The target is an RNA-binding protein from a Planctomycetota bacterium, possibly just one domain of it. The site is a helical surface with flanking loops, and the binder is a nanobody, numbered sequentially rather than by an antibody scheme. Every structure and binding outcome here is a prediction, with no measurement behind it.

Target: MAGSNEISRRDGLTLAQAVKAAGLAETGGQGKFIIREGQIRVNGVPETKPGAQLKVGDRIAMDGEPEWIVTE

Starting nanobody: QVQLVETGGGLVQAGGSLRLSCAASGNNFSAYSMGWFRQAPGKQRELVAAIFRRGSTRYADSVKGRFTISRDNTKGSVYLQMNSLKPEDTAVYYCAATGDEESDGDDIYWGRGTQVTVSS

A model of the two together, with the target as the first chain:
Amino acid sequence: MAGSNEISRRDGLTLAQAVKAAGLAETGGQGKFIIREGQIRVNGVPETKPGAQLKVGDRIAMDGEPEWIVTE
Amino acid sequence: QVQLVETGGGLVQAGGSLRLSCAASGNNFSAYSMGWFRQAPGKQRELVAAIFRRGSTRYADSVKGRFTISRDNTKGSVYLQMNSLKPEDTAVYYCAATGDEESDGDDIYWGRGTQVTVSS
Repeated sequence: MAGSNEISRRDGLTLAQAVKAAGLAETGGQGKFIIREGQIRVNGVPETKPGAQLKVGDRIAMDGEPEWIVTE
Repeated sequence: QVQLVETGGGLVQAGGSLRLSCAASGNNFSAYSMGWFRQAPGKQRELVAAIFRRGSTRYADSVKGRFTISRDNTKGSVYLQMNSLKPEDTAVYYCAATGDEESDGDDIYWGRGTQVTVSS
């Protein structure tokens, strides 16, 4: 599970995009609301801005879900 | 762009009910995810309920079983039925809307808020 949970940053990746790509939300709107609610942690710290830019090595977590890591 | 106007707030006794309404102006209401957030003095704004484009819903644990969100895509409106109100529900309630695409550039559109005060 851990080694297979990766999201490529490519030319740029926002938290909302990552949450959707990880399947933590079914739609972009759902993702934005759960981020604003404070349900998503980046490197262990709640992040409430859906547009927050992610960097390689960032870890994204939500309670009850596998952790995801941002890669190249 | 969308404008959101909340109505239905007021003063109510504990155990009572209120129904909030949010009128959304603009085209494509059915494409938005809609929600209600609330903010009590000195606290962060928190999600109360959301209703998504396809009709699924999400509720804060503190309101499950007491509050019901609904939408009317024909009228461009979203509603929050609040039953069994408690003093802890006292807050400004904000209608919220966001586009359904994570890369559409939109953050969250907010209404001006409506005050709900629950007296013991």

At the start, the binder's framework, CDR2 and CDR3 surround target Phe33, while CDR3 also reaches target Lys20 and Lys32. Each mutant is made from the baseline, the best design so far. Swaps always name binder residues.

## Mutant 1

Binder Gly99 grazes target Gly28, Gly29 and Lys32, while Asp100 hydrogen-bonds to Thr27 and Gly28. Would G99L with D100E beat the starting design?

Prediction: Most likely, yes, and it becomes the baseline. Glu100 loses the Thr27 bond but adds a backbone bond to target Gly29; Leu99 makes little contact. The loop may sit better, though neither swap is tested alone.

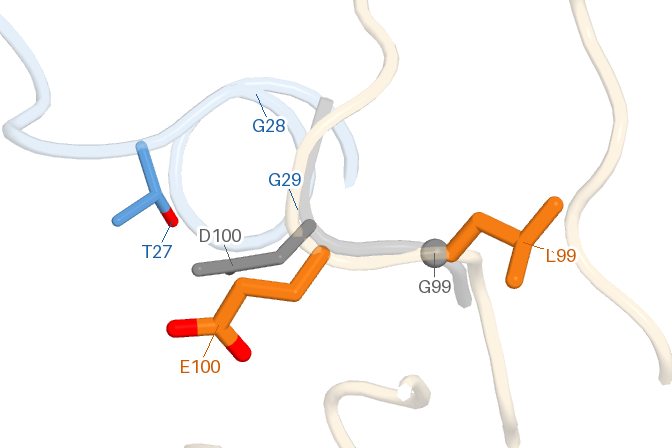
G99L and D100E near target Thr27, Gly28 and Gly29, with old side chains gray, new ones orange and target residues blue. Here and below, any dashes link polar atoms that lie close in one sampled model; a bond that most other predictions lack is treated as absent in the text.

## Mutant 2

Binder Arg58 hydrogen-bonds to target Gln39, and Glu100 lies along Thr27 to Gly29. Is R58H with E100Y a downgrade?

Prediction: Yes, a large one. No reliable binding pose emerges, so contacts cannot show which new ring is responsible.

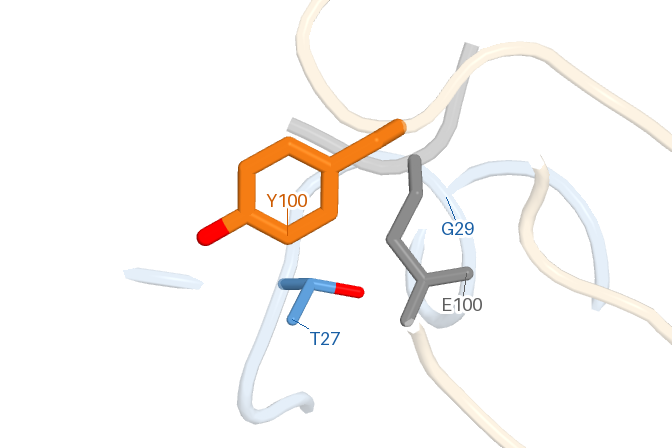
E100Y near target Thr27 and Gly29.

## Mutant 3

In CDR2, binder Phe52 rests against target Gln30 and Phe33. Is binding better after F52S, or not?

Prediction: Much better, and the swap is kept. Ser52 only brushes target Thr27, but binder Leu47 now meets Phe33 and forms a backbone hydrogen bond with Glu37. Removing the ring may let the framework settle closer.

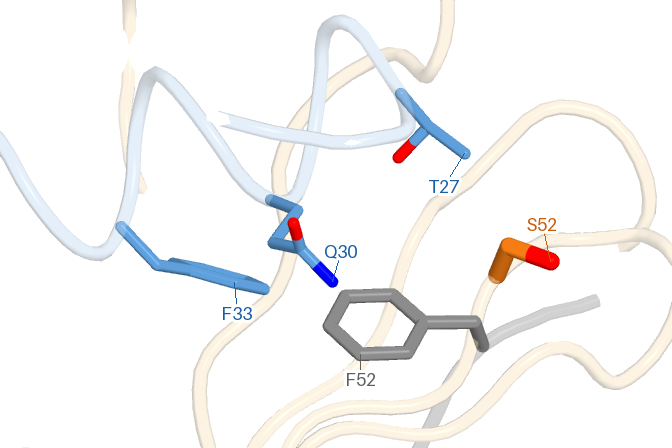
F52S near target Thr27, Gln30 and Phe33.

## Mutant 4

Binder Ala50 touches target Phe33, Glu102 forms a salt bridge with Lys20, and Asp106 meets Pro50 and Gly51. Would A50S, E102P and D106N together outdo the baseline?

Prediction: Probably not; they fall short. Ser50 keeps its contact and Asn106 moves to target Lys32. Pro102 cannot make the salt bridge, a plausible cost.

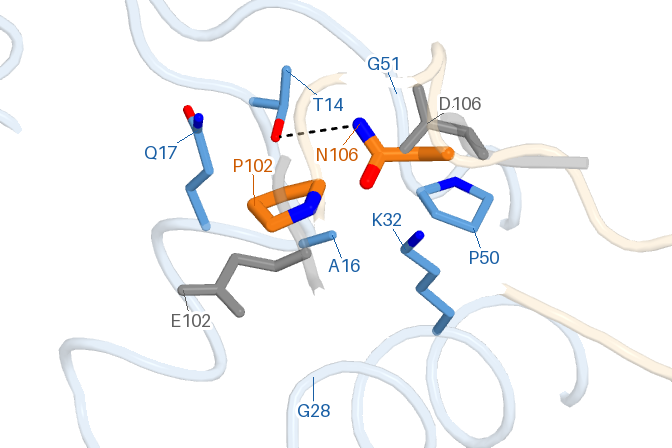
E102P and D106N near target Gln17, Lys32, Pro50 and Gly51.

## Mutant 5

Binder Ser33 sits against target Gly29, while Arg58 hydrogen-bonds to Gln30 and leans on Ile34. Should S33L with R58Y count as a downgrade?

Prediction: Yes, a severe one. Leu33 touches more of the target, but Tyr58 only skims Gln39. Crowding at 33 or losing arginine's long polar reach could be responsible.

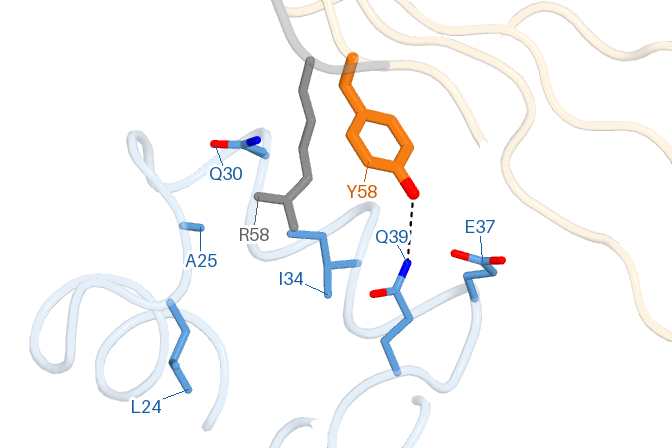
R58Y near target Gln30, Ile34 and Gln39.

## Mutant 6

Binder Asp104 makes only faint contact with target Lys32. Does D104S improve binding?

Prediction: No, it is essentially unchanged, so the baseline stays. Ser104 hydrogen-bonds to Lys32, suggesting that a negative charge is dispensable here.

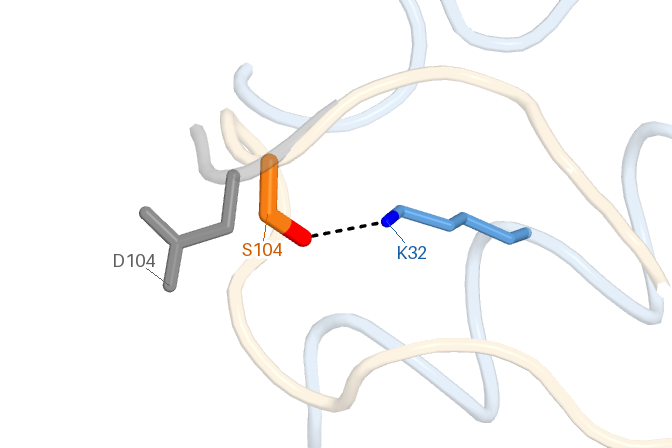
D104S beside target Lys32.

## Mutant 7

Binder Ser33, in CDR1, contacts target Gly29. If built, would S33A beat the baseline?

Prediction: Probably not; they are about even, and the swap is set aside. Ala33 makes the same contact, so the hydroxyl seems unnecessary.

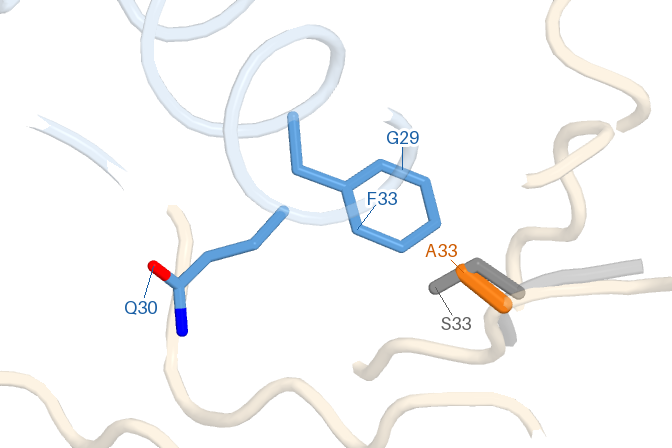
S33A near target Gly29, Gln30 and Phe33.

## Mutant 8

Binder Ser33 meets target Gly29, Gly35 grazes Phe33, and the Gly105 backbone hydrogen-bonds to Lys32. Are S33D, G35N and G105D together a step down?

Prediction: Yes, a long one, leaving no trustworthy pose. These positions may lack room for larger side chains, but their effects cannot be separated.

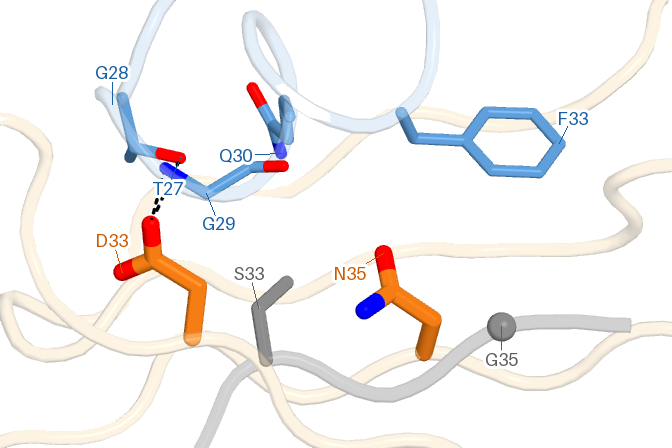
S33D and G35N near target Gly29, Gln30 and Phe33.

## Mutant 9

Binder Ser103 lightly touches target Gln17. Is binding better after S103A?

Prediction: No, it is worse. Ala103 gains contact with target Ala16 and Gln17 and a backbone bond to Thr14, while binder Glu102 loses Ala16 and Gln17. This exchange does not clearly explain the decline.

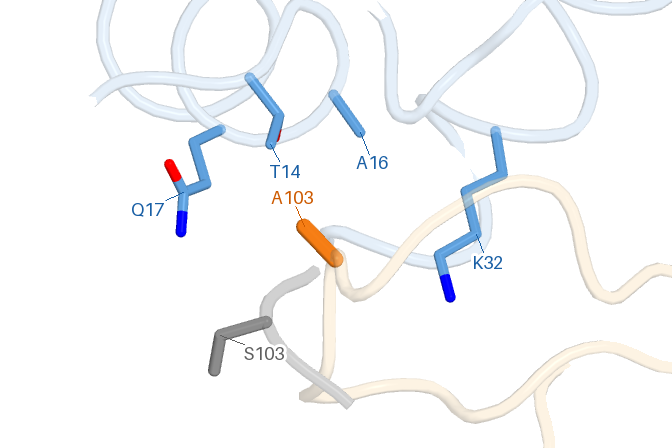
S103A near target Thr14, Ala16 and Gln17.

## Mutant 10

Binder Ser56 hydrogen-bonds to target Glu26, and Ala97 scarcely reaches Phe33. Would S56K with A97V come out ahead?

Prediction: Probably not; it falls far behind. Lys56 forms a salt bridge with Glu26, but binder Arg58 lets go of target Gln30. Val97 adds no contact, and its branching may disturb the base of CDR3.

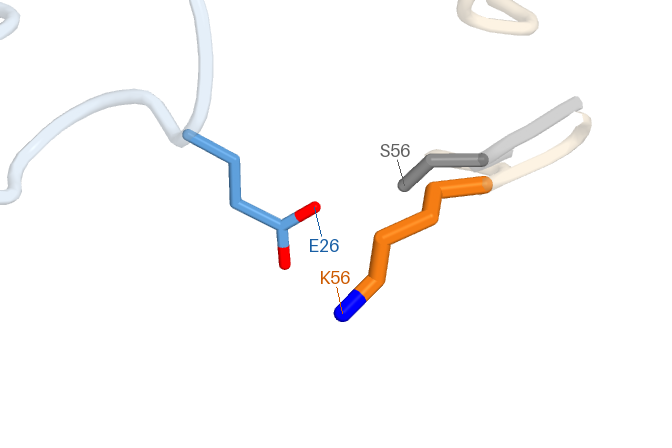
S56K beside target Glu26.

## Mutant 11

Binder Ser56 bonds to target Glu26, while Thr98 nestles among Gly29, Lys32 and Phe33. Is S56T with T98S a downgrade?

Prediction: Yes, a major one. Thr56 touches Glu26 and gains a backbone bond with target Gln30, which binder Arg58 releases. Ser98 retains only Phe33, hinting that the missing methyl group fills useful space.

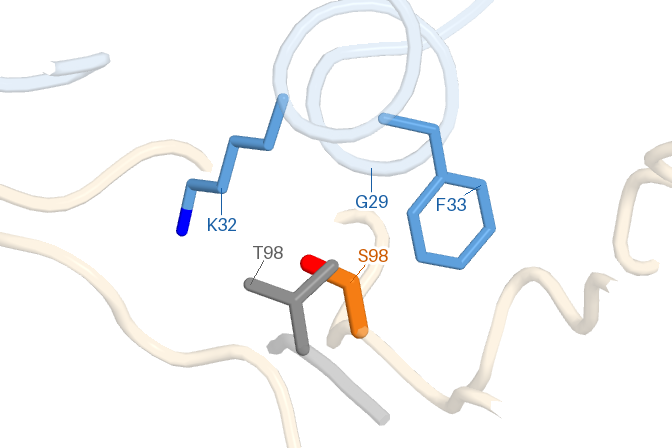
T98S near target Gly29, Lys32 and Phe33.

## Mutant 12

Binder Gly35 lies at the edge of target Phe33, and Gly105 bonds to Lys32 through its backbone. Do G35Y and G105Y improve binding, or not?

Prediction: No, it is much worse. Tyr35 reaches Phe33, but Tyr105 finds no lasting contact and the binder shifts position. The original arrangement probably cannot accommodate this much bulk.

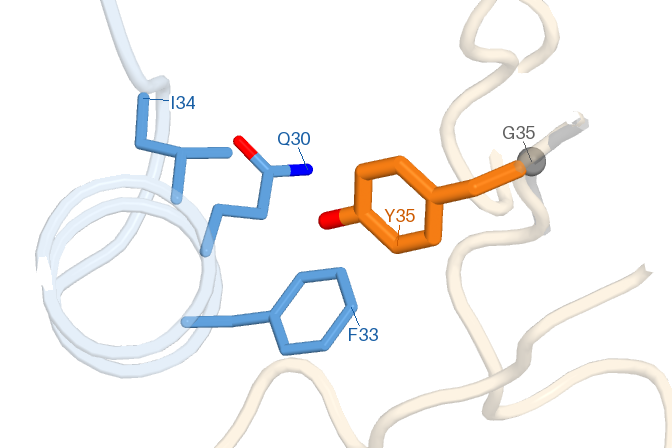
G35Y near target Gln30, Phe33 and Ile34, with the old binder laid onto the new pose.

## Mutant 13

Binder Ser33 touches target Gly29, Ser56 bonds to Glu26, and Thr98 meets Gly29, Lys32 and Phe33. Would S33A, S56P and T98V together beat the baseline?

Prediction: Most likely, yes, and all three carry forward. Ala33 and Val98 keep the old contacts, Pro56 lies against target Glu26 and Thr27, and binder Ser52 gains hydrogen bonds to Thr27 and Gln30. Since S33A alone is neutral, the gain may come from proline stiffening CDR2 or valine offering Phe33 a less polar neighbor.

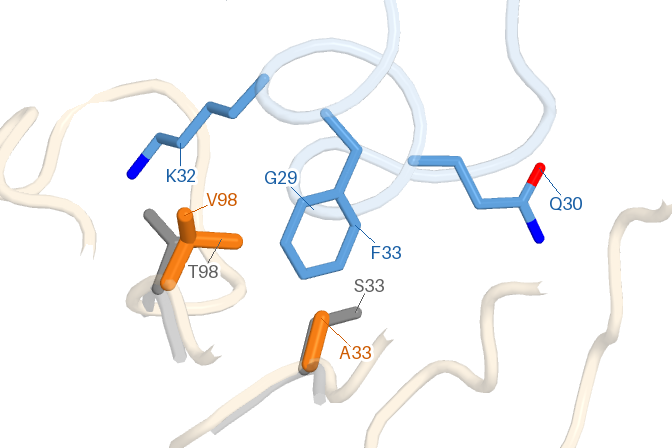
T98V and S33A near target Gly29, Lys32 and Phe33.

## Mutant 14

Binder Ala97 grazes target Phe33, while Asp106 touches Pro50 and hydrogen-bonds with Arg36 and Gly51. Is A97V with D106R a step backward?

Prediction: Yes, a big one. Neither new residue keeps steady contact, and binder Glu100 loses bonds to target Thr27 and Gly29. A positive charge may be unwelcome near target Lys32 and Arg36, though Val97 is also suspect.

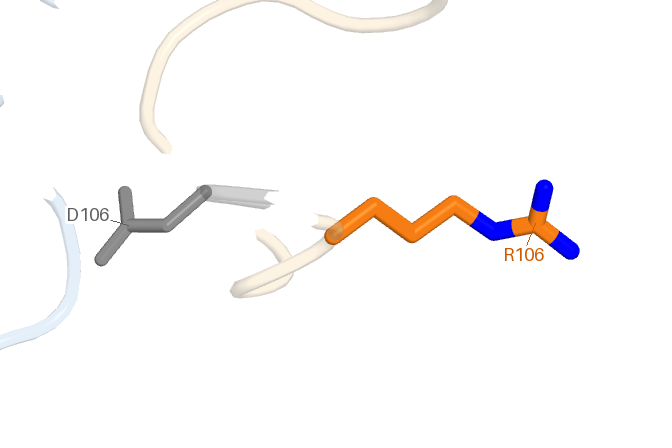
D106R with the old binder laid onto the new pose and no target residue close enough to draw.

## Mutant 15

Binder Ser52 bonds to target Thr27 and Gln30, Glu100 to Thr27 and Gly29, and Glu102 pairs with Lys20. Is binding better after S52Y, E100Y and E102W?

Prediction: No, it is far worse, with no dependable pose. Three bulky rings replace polar contacts at once, so the cause is uncertain.

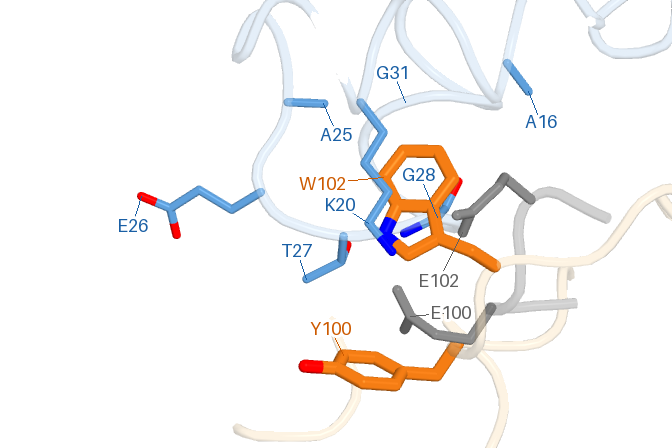
E102W and E100Y near target Ala16, Lys20, Thr27 and Gly28.

## Mutant 16

Binder Ser52 hydrogen-bonds to target Thr27 and Gln30, and Ala97 is marginally in contact with Phe33. Would S52G with A97Y surpass the baseline?

Prediction: Probably not; it trails by a wide margin. Gly52 loses both bonds, and Tyr97 gains nothing at Phe33. The missing hydroxyl and the added bulk could each contribute.

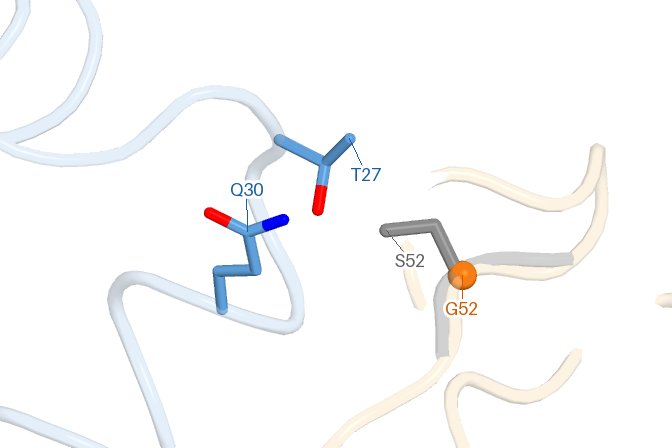
S52G near target Thr27 and Gln30.

## Mutant 17

Binder Ser52 bonds to target Thr27 and Gln30, Pro56 rests on Glu26 and Thr27, and Asp106 bonds with Arg36 and Gly51. Are S52T, P56H and D106V together a downgrade?

Prediction: Yes, a steep one. Thr52 merely brushes Thr27, His56 loses steady contact, and Val106 touches target Pro50 and Gly51 without hydrogen bonding. Both loops appear to lose anchors.

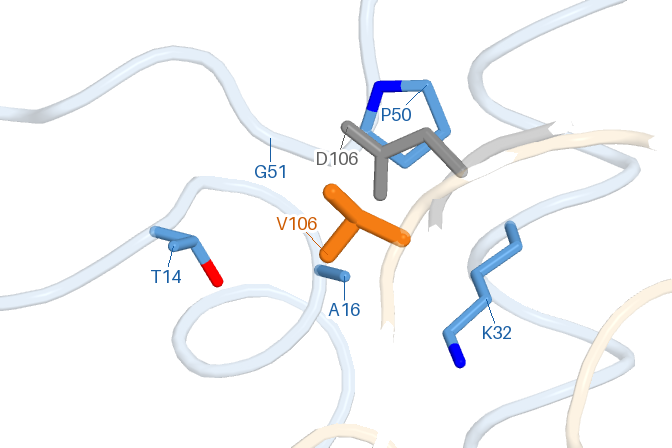
D106V near target Lys32, Pro50 and Gly51.

## Mutant 18

Binder Arg58 bonds to the target Leu24 backbone and lies across Gln30 and Ile34; Asp106 holds Arg36, Pro50 and Gly51. Do R58G and D106E improve binding?

Prediction: No, they weaken it greatly. The binder shifts, with Gly58 skimming target Glu26, Thr27 and Gln30, and Glu106 only grazing Arg36. Glutamate preserves the charge, so its extra length or the lost arginine may be the problem.

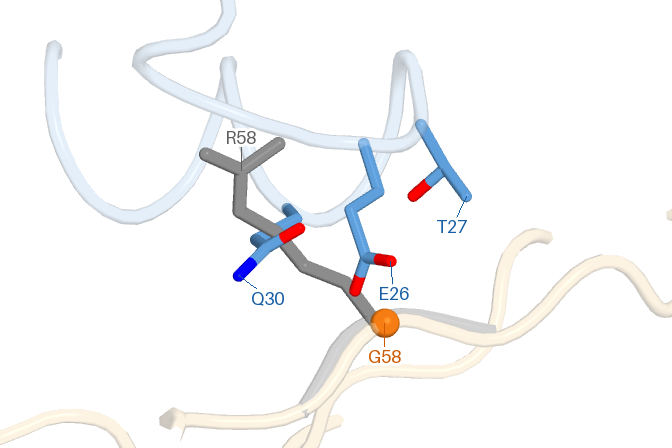
R58G near target Glu26, Thr27 and Gln30, with the old binder laid onto the new pose.

## The best design

Mutant 13 is the overall best, carrying S33A, F52S, S56P, T98V, G99L and D100E. It has a confidently modelled interface and is predicted to bind far better than the start.

Final nanobody: QVQLVETGGGLVQAGGSLRLSCAASGNNFSAYAMGWFRQAPGKQRELVAAISRRGPTRYADSVKGRFTISRDNTKGSVYLQMNSLKPEDTAVYYCAAVLEEESDGDDIYWGRGTQVTVSS

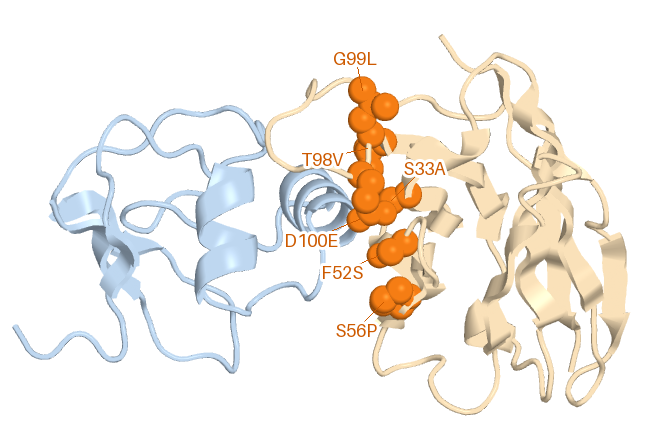
The final complex, with target pale blue, binder pale orange and side chains that differ from the start as orange spheres.

The predictions favor a largely nonpolar surround for target Phe33, supplied by binder Phe37, Leu47, Ala50, Ala96, Val98 and Ile108. In CDR2, they favor small, polar Ser52 at target Thr27 and Gln30, the clearest single gain, with Pro56 nearby and long Arg58 spanning Gln30 and Ile34.

In CDR3, the favored pattern is Glu100 along target Thr27 and Gly29, Glu102 paired with Lys20, backbone bonds to Lys32, and short, acidic Asp106 by Gly51. Serine is preferred to alanine at binder 103, while 104 accepts aspartate or serine.

The predictions discourage rings at binder 52 and 100, shrinking 98, enlarging 33, 35, 97 or 105, and replacing Arg58, Glu102 or Asp106. Most of these warnings come from combined swaps, so the blame on any one position is tentative.